# Nanobody design against the mRNA interferase of Sulfurimonas sediminis

Target sequence: MMYKRGEIILVNLNPQKNNEAGKIRPCVVISSTEVNEILELLTVLPCTTNLLGEGLFRVFLPTREKLEKDCEVMVEQIRGISYKRVLGSLGITSTQELQKIEQGLKALLEL

Starting nanobody, numbered sequentially: QVQLVESGGGLVQAGGSLRLSCAASGYISSIVIIGWFRQAPGKEREGVAAMSISTGNPLYADSVKGRFTISRDKGKNTVYLQMDSLKPEDTATYYCAAITWSPDSDWLQHWGQGTQVTVSS

Predicted starting complex, target first:
């Protein structure tokens, strides 16, 4: 099963190193759906239930489908992971949520 | 604060079946997801199956879909992994994992000690 750009997935991010997000948590897929199919790798943004309020690098995701807690996407915690780390899909981001994520990524990466 | 104990591992012939159990104890009311990972020697620990405690909705890794079934005993704090049509590549240490949550903290994780599954050809 291929994961799509904008999909929310449950991911094992261990081991945690330094200030990087770790543990098993929801993440948003930001890599291209077509590239995901080729590389068997995903680029993801982890989520946290430690809500600080929306900002350029924090995008709020309310509960949906199998995402059972309100959380925020941590755009600065961008990470590449293997498909083997994924337990499954929890839902999908809205167009508006993905647009906010994209704005944060442009700023983070100077694009 | 949450303890997980796996059981049910062993040696089985290819094509056979095993049922793993994960007994949870301690502050189990905080568990939101419980499931299984596995790790073969020299490989990364990979996801197998998981279940939402509140909804019972399962998640499965592609490699085990149609062969493995995760379930729960409603009257007890035990989650099961029924493994059918076992293959030698399913040989691994199987770990139970729980994700806990409380209003005062982010998601936290807890791991069992693991149980060995060996599938002979």
């Amino acid at each position: 099963m291929m994961y799509k750009r904008g999909e929310i997935i449950l991911v094992n991010l261990n081991p945690q190193k330094n200030n990087e997000a770790g543990k098993i948590r929801p993440c948003v897929v930001i890599s291209s759906t077509e590239v995901n199919e080729i590389l068997e790798l995903l680029t993801v943004l982890p989520c946290t239930t430690n809500l600080l309020g929306e900002g350029l690098f924090r995008v709020f995701l309310p509960t949906r489908e199998k995402l059972e807690k309100d959380c925020e996407v941590m755009v600065e915690q961008i990470r590449g992971i293997s498909y083997k780390r994924v337990l499954g899909s929890l839902g999908i981001t809205s167009t508006q949520e993905l647009q906010k994520i994209e704005q944060g990524l442009k700023a983070l990466l100077e694009l | 604060q949450v303890q997980l104990v796996e059981s049910g591992g062993g040696l089985v012939q290819a094509g056979g079946s095993l049922r793993l159990s994960c007994a949870a104890s301690g502050y189990i009311s905080s568990i939101v997801i419980i499931g299984w990972f596995r790790q073969a020697p020299g490989k990364e620990r990979e996801g197998v199956a998981a279940m939402s405690i509140s909804t019972g909705n399962p998640l499965y890794a592609d490699s085990v879909k149609g062969r493995f079934t995760i379930s729960r005993d409603k009257g007890k704090n035990t989650v099961y992994l029924q493994m059918d049509s076992l293959k030698p590549e399913d040989t691994a240490t199987y770990y139970c994992a729980a994700i806990t949550w409380s209003p005062d903290s982010d998601w936290l994780q807890h791991w069992g000690q693991g149980t060995q599954v060996t599938v002979s050809s």

All structures and binding effects described here were computed, not measured.

## Round 1: Ile33Tyr + Ser54Ala

Ile33 in CDR1 packed against target Leu10, and Ser54 in CDR2 hydrogen-bonded to target Glu68. The pair was predicted to be beneficial and became the parent. Tyr33 kept Leu10, reached Glu68 and Leu90, and hydrogen-bonded to the target backbone at Lys66 and Glu68, while Ala54 only grazed Glu68. The larger, hydroxyl-bearing ring probably outweighed the lost serine bond.

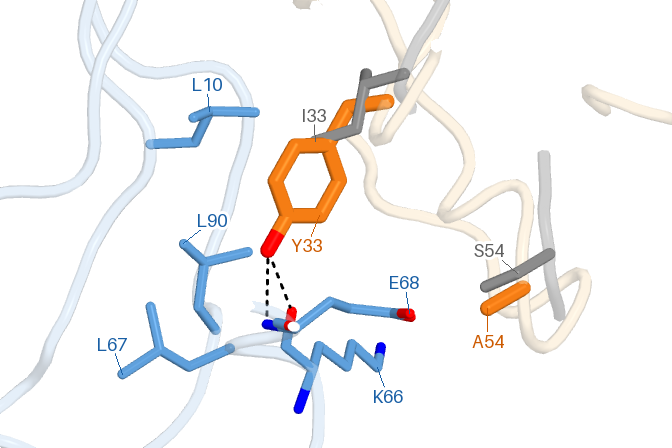
Ile33Tyr + Ser54Ala near target Leu10, Lys66, Glu68 and Leu90, with old side chains gray, new ones orange and target residues blue. In every panel, a dashed line is a polar contact in that particular model; the text counts only contacts that most of the models share.

## Round 2: Trp101Glu + Trp107Tyr

Both CDR3 tryptophans touched target Thr49 and Lys69, with Trp107 also covering Arg25, Pro26 and Cys71. The predicted effect was strongly negative. Glu101 formed a salt bridge with Lys69, but Tyr107 lost Lys69 and Cys71, and binder Asp106 lost its bonds to Thr49. Smaller side chains apparently supported this patch less well.

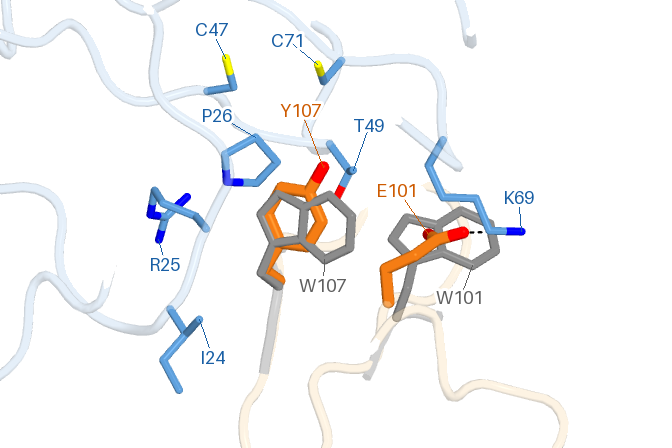
Trp101Glu + Trp107Tyr by target Arg25, Thr49 and Lys69.

## Round 3: Tyr33Arg + Ile99Ser

Tyr33 lay between target Leu10 and Leu90, and Ile99 in CDR3 rested on target Ile24. This combination was predicted to be highly deleterious, yielding no reliable complex. Polar side chains plausibly suited these hydrophobic contacts poorly.

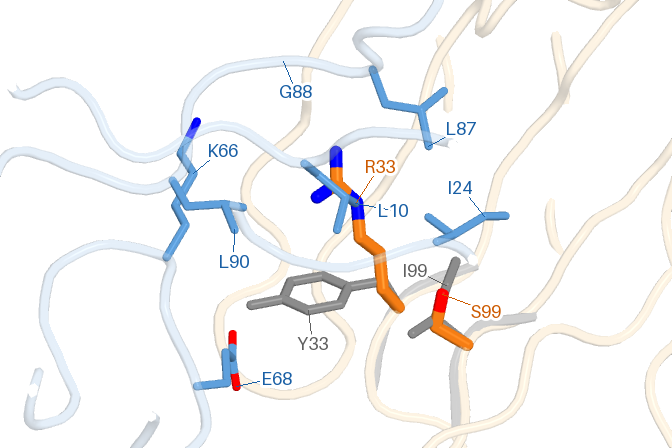
Tyr33Arg + Ile99Ser, overlaid on the parent's pose, near target Leu10, Ile24 and Leu90.

## Round 4: Tyr33Leu + Asp106Val

Tyr33 bonded to the target backbone, while Asp106 in CDR3 formed a salt bridge with target Arg25 and hydrogen bonds with Thr48 and Thr49. The predicted effect was sharply negative, with no dependable pose. Neither aliphatic side chain could have supplied those polar interactions.

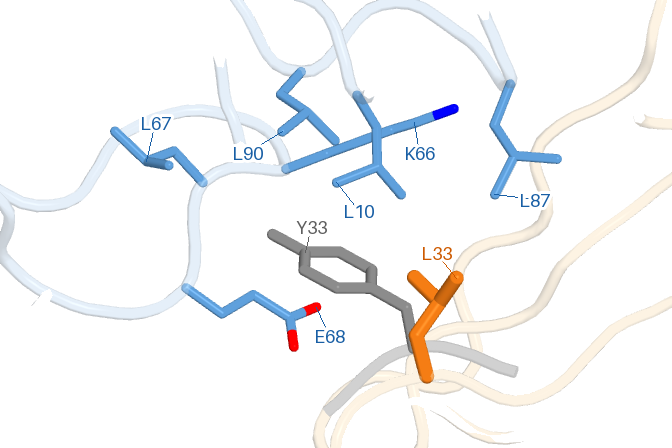
Tyr33Leu beside target Leu10, Lys66 and Glu68.

## Round 5: Trp101Thr + Asp106Thr

Both original residues hydrogen-bonded to target Thr49, and Asp106 paired with Arg25. The threonines were predicted to be very deleterious. Thr101 still touched Thr49 but lost Lys69, and Thr106 hydrogen-bonded to Arg25 and Thr48. Losing the salt bridge and the Thr49 bonds probably explained the drop.

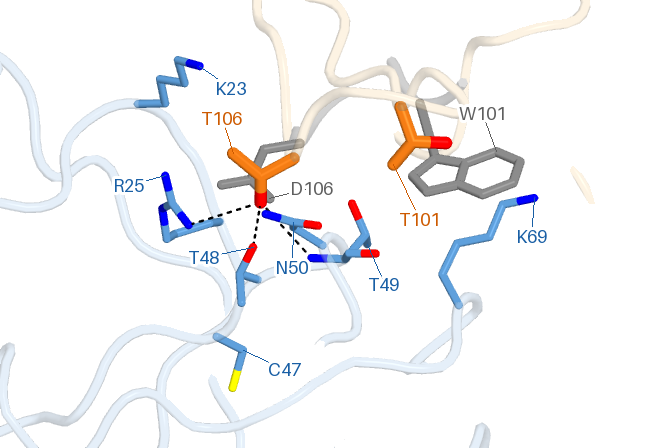
Trp101Thr + Asp106Thr near target Arg25, Thr48 and Thr49.

## Round 6: Tyr33Glu + Trp107Phe

Tyr33 packed on target Leu10 and Glu68, and Trp107 on the patch around target Pro26. A large negative effect was predicted, and the binding mode was uncertain. Glu33 may have been repelled by Glu68, while Phe107 offered less surface.

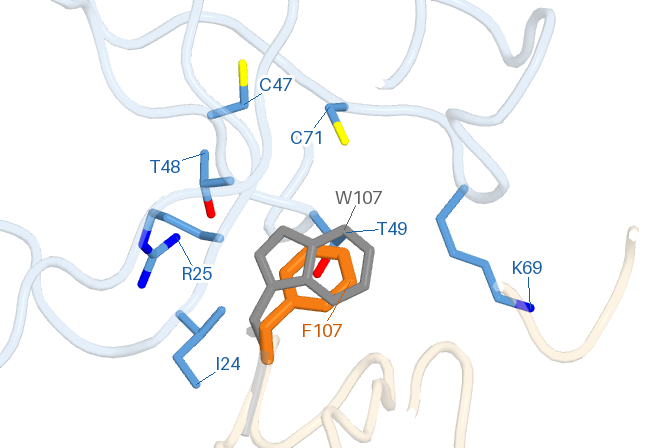
Trp107Phe, overlaid on the parent's pose, near target Arg25, Thr49 and Cys71.

## Round 7: Tyr33Leu + Ala50Ile + Trp101Lys + Asp106Asn

Ala50 in CDR2 touched target Leu87, Tyr33 bonded to the Lys66 and Glu68 backbone, and Trp101 and Asp106 held Thr49. The set was predicted to be severely deleterious and gave no convincing pose. Removing an acid and adding a lysine may have been costly near target Arg25 and Lys69.

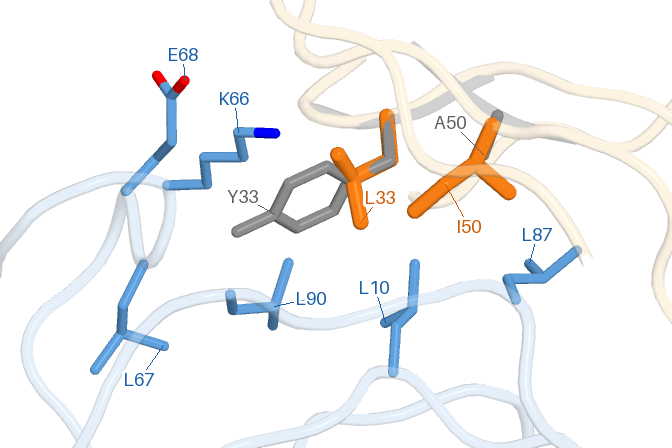
Tyr33Leu + Ala50Ile, overlaid on the parent's pose, near target Leu10 and Leu87.

## Round 8: Tyr33Gly + Ser105Gly

Tyr33 spanned target Leu10, Glu68 and Leu90, and the backbone of Ser105 in CDR3 bonded to target Thr49. The predicted effect was heavily negative, with the nanobody's placement unresolved. Glycines likely left a gap and loosened the loops.

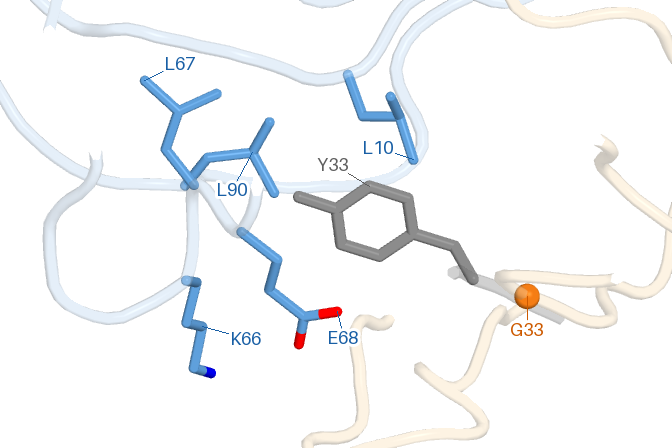
Tyr33Gly by target Leu10, Glu68 and Leu90.

## Round 9: Val32Ala + Leu59Tyr

Val32 in CDR1 contacted target Glu68 and Lys69, and Leu59 in CDR2 contacted Lys66 and Leu90. These mutations were predicted to be strongly deleterious. No trustworthy pose emerged, so lost packing at 32 and crowding at 59 remained guesses.

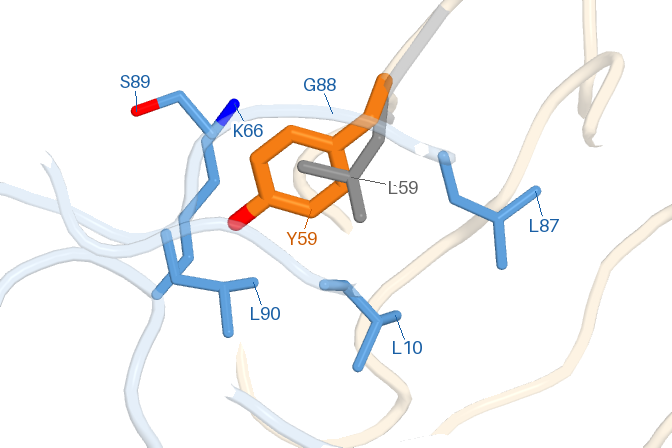
Leu59Tyr, overlaid on the parent's pose, near target Lys66 and Leu90.

## Round 10: Ser52Ala + Asp106His

Ser52 in CDR2 hydrogen-bonded to target Glu68, and Asp106 paired with target Arg25. The predicted effect was large and negative, without a credible complex. Removing both the hydroxyl and the acid presumably weakened separate anchors.

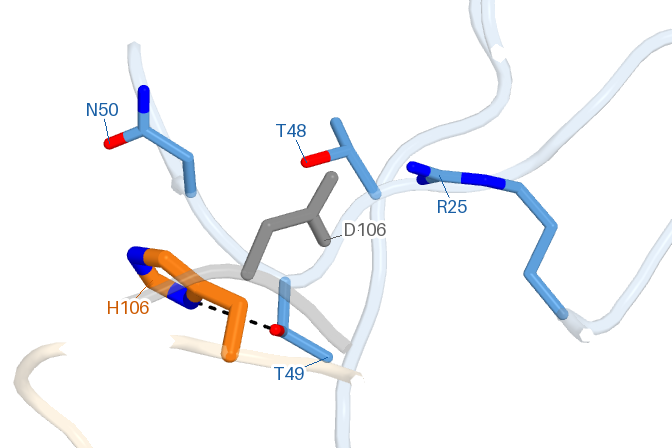
Asp106His beside target Arg25, Thr48 and Thr49.

## Round 11: Asn57Ser + Leu59Asn

Both CDR2 residues lay against target Lys66, and Leu59 also met Leu90. The pair was predicted to be deleterious. Ser57 kept its contact, while Asn59 traded its partners for Gly88 and a hydrogen bond to the Ser89 backbone. That bond apparently did not repay the lost hydrophobic packing.

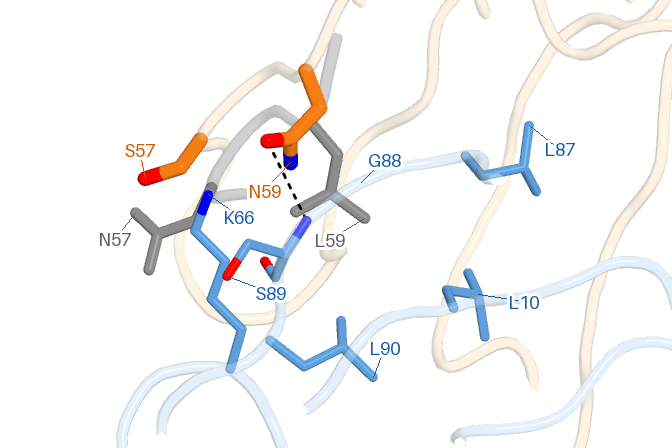
Asn57Ser + Leu59Asn near target Lys66, Ser89 and Leu90.

## Round 12: Ser52Arg + Ala97Phe

Ser52 bonded to target Glu68, whereas Ala97 in CDR3 only brushed target Ile24. The predicted effect was steeply negative, and no pose could be trusted. Either bulky replacement may have lacked room.

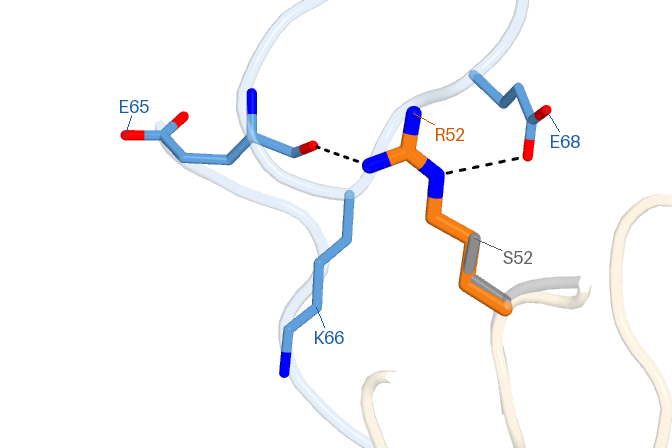
Ser52Arg by target Glu65, Lys66 and Glu68.

## Round 13: Tyr33Phe + Ala50Leu

Tyr33 hydrogen-bonded to the target backbone at Lys66 and Glu68, and Ala50 sat against Leu87. This pair was predicted to be highly deleterious, leaving the complex ill-defined. The missing hydroxyl, crowding by Leu50, or both could have been responsible.

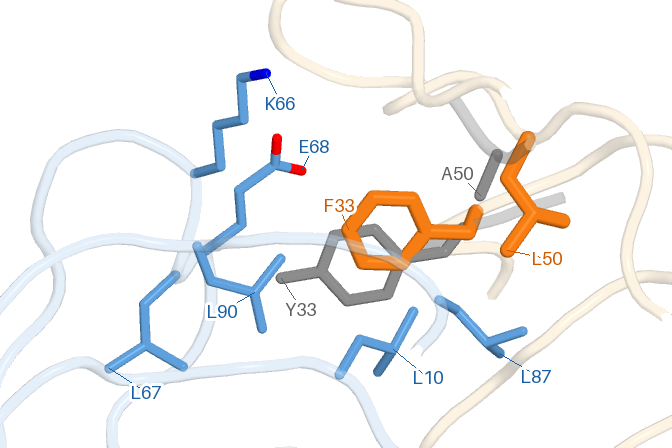
Tyr33Phe + Ala50Leu near target Lys66, Glu68 and Leu87.

## Round 14: Asp106Trp + Gln109Tyr

Asp106 paired with target Arg25, while Gln109 in CDR3 packed on Lys23 and bonded to Asn14 and the Ile24 backbone. A strongly negative effect was predicted, with no reliable placement. The rings removed the acid and may have crowded the interface.

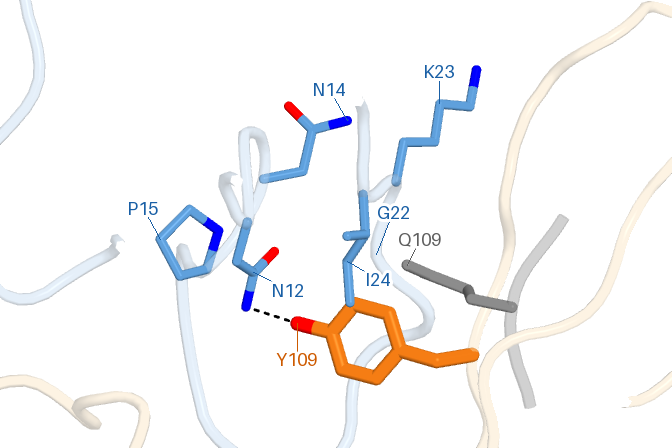
Gln109Tyr beside target Asn14, Lys23 and Ile24.

## Round 15: Val32Asp + Gln109Ala

Val32 packed on target Glu68 and Lys69, and Gln109 bonded to target Asn14 and Ile24. The mutations were predicted to be beneficial and were carried into the new parent. Asp32 kept its packing and added a salt bridge with Lys69. Ala109 settled against Gly22 and Ile24, bonding backbone to backbone with Gly22. Charge pairing and a closer fit may each have helped.

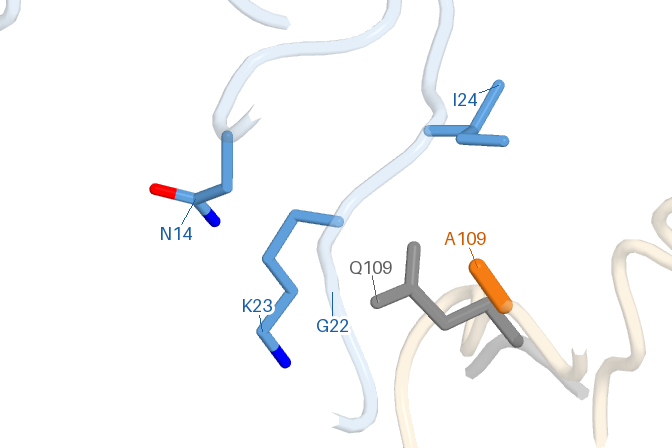
Gln109Ala near target Asn14, Gly22 and Ile24.

## Round 16: Asp32Pro + Tyr33His + Leu59Asp + Ala109Thr

Asp32 paired with target Lys69, Tyr33 and Leu59 both touched Leu10 and Leu90, and Ala109 bonded to Gly22. The predicted effect was severely negative. Pro32 lost the salt bridge, His33 lost Glu68, Asp59 lost both leucines, and Thr109 lost Gly22. New bonds from Asp59 to Lys66 and from Thr109 to the Ile24 backbone seemingly could not compensate.

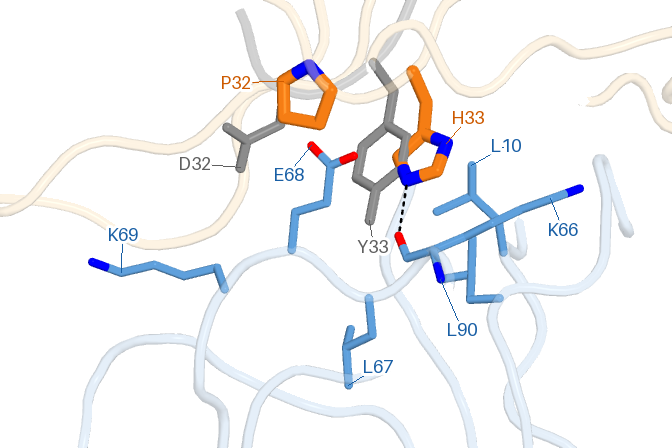
Asp32Pro + Tyr33His by target Lys66, Glu68 and Lys69.

## Round 17: Ile53Arg + Ala54Ser + Gly56Asp + Asn57Arg

In CDR2, Ile53 and Ala54 only skimmed target Glu68, Gly56 had no persistent partner, and Asn57 touched Lys66. The set was predicted to be beneficial and became the parent. Arg57 formed a salt bridge with target Glu65, while the restored Ser54 and the Arg53 backbone hydrogen-bonded to Glu68. Asp56 made no lasting contact. Better pairing with the target's acids probably outweighed Arg53's proximity to the like-charged Lys69.

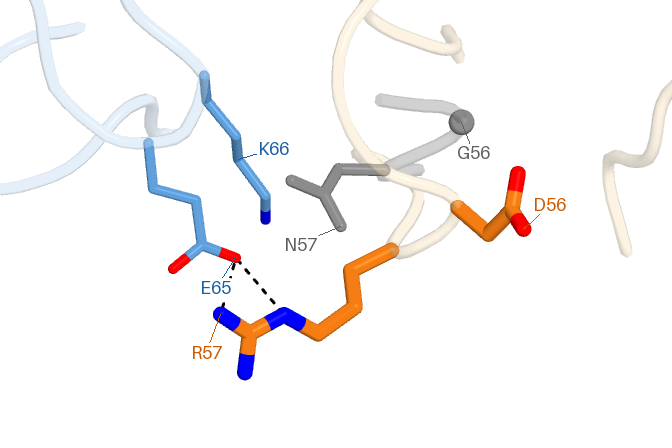
Gly56Asp + Asn57Arg near target Glu65 and Lys66.

## Round 18: Arg53Ile + Arg57Tyr + Pro58Phe + Asp106Lys

Arg53 bonded through its backbone to target Glu68, Arg57 paired with Glu65, Pro58 in CDR2 grazed Lys66, and Asp106 paired with Arg25. The predicted effect was strongly negative, with no dependable pose. The salt bridges at 57 and 106 became impossible, and Arg25 may have repelled Lys106.

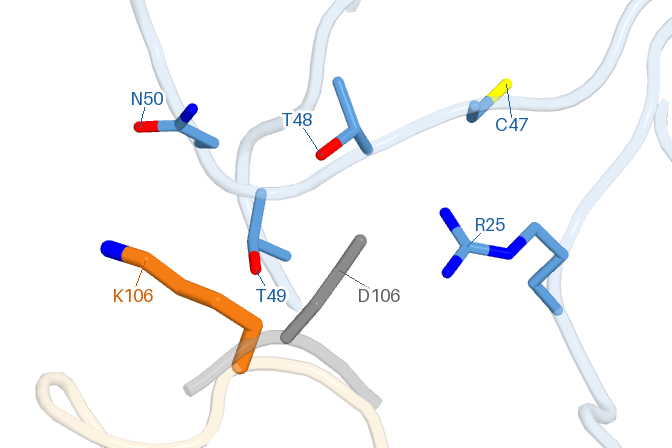
Asp106Lys beside target Arg25, Thr48 and Thr49.

## Final design

The round 17 design was best overall, with a confidently modelled interface and far better predicted binding than the start. It carried Val32Asp + Ile33Tyr + Ile53Arg + Gly56Asp + Asn57Arg + Gln109Ala, with position 54 back to serine.

Final sequence: QVQLVESGGGLVQAGGSLRLSCAASGYISSIDYIGWFRQAPGKEREGVAAMSRSTDRPLYADSVKGRFTISRDKGKNTVYLQMDSLKPEDTATYYCAAITWSPDSDWLAHWGQGTQVTVSS

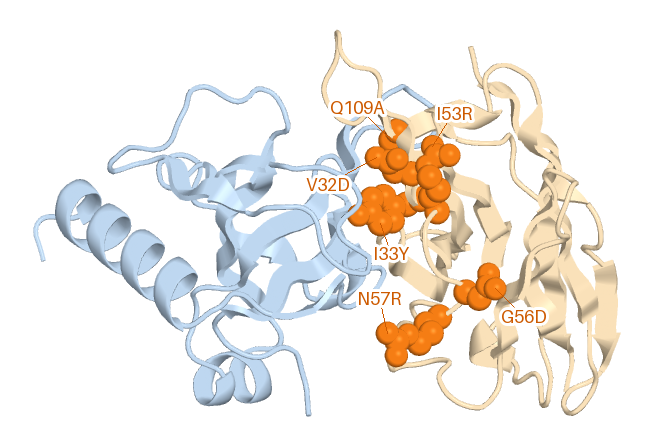
The final complex, with the target pale blue, the nanobody pale orange and side chains differing from the start as orange spheres.

## What the predictions favored

Mutations always came in groups, so preferences at single positions were inferred. The predictions most consistently favored Tyr33, which combined packing on target Leu10 and Leu90 with bonds to the target backbone, and Asp106, which engaged target Arg25, Thr48 and Thr49. Every variant replacing either fared far worse, as did those replacing Trp101 or Trp107 around target Thr49 and Lys69.

Along target Glu65 to Lys69, the predictions favored complementary polar groups: an acid at binder position 32, serines at 52 and 54, and arginine at 57. They also favored leucine at 59 against target Leu90 and a small residue at 109 against Gly22. Framework Phe37 and Trp111 covered target Ile24 but were never varied.

The changes to avoid, by these predictions, were removing the acid at 106, replacing the aromatic anchors, adding bulk at 50, 52 or 97, and trading hydrophobic packing at 59 or 99 for polar groups.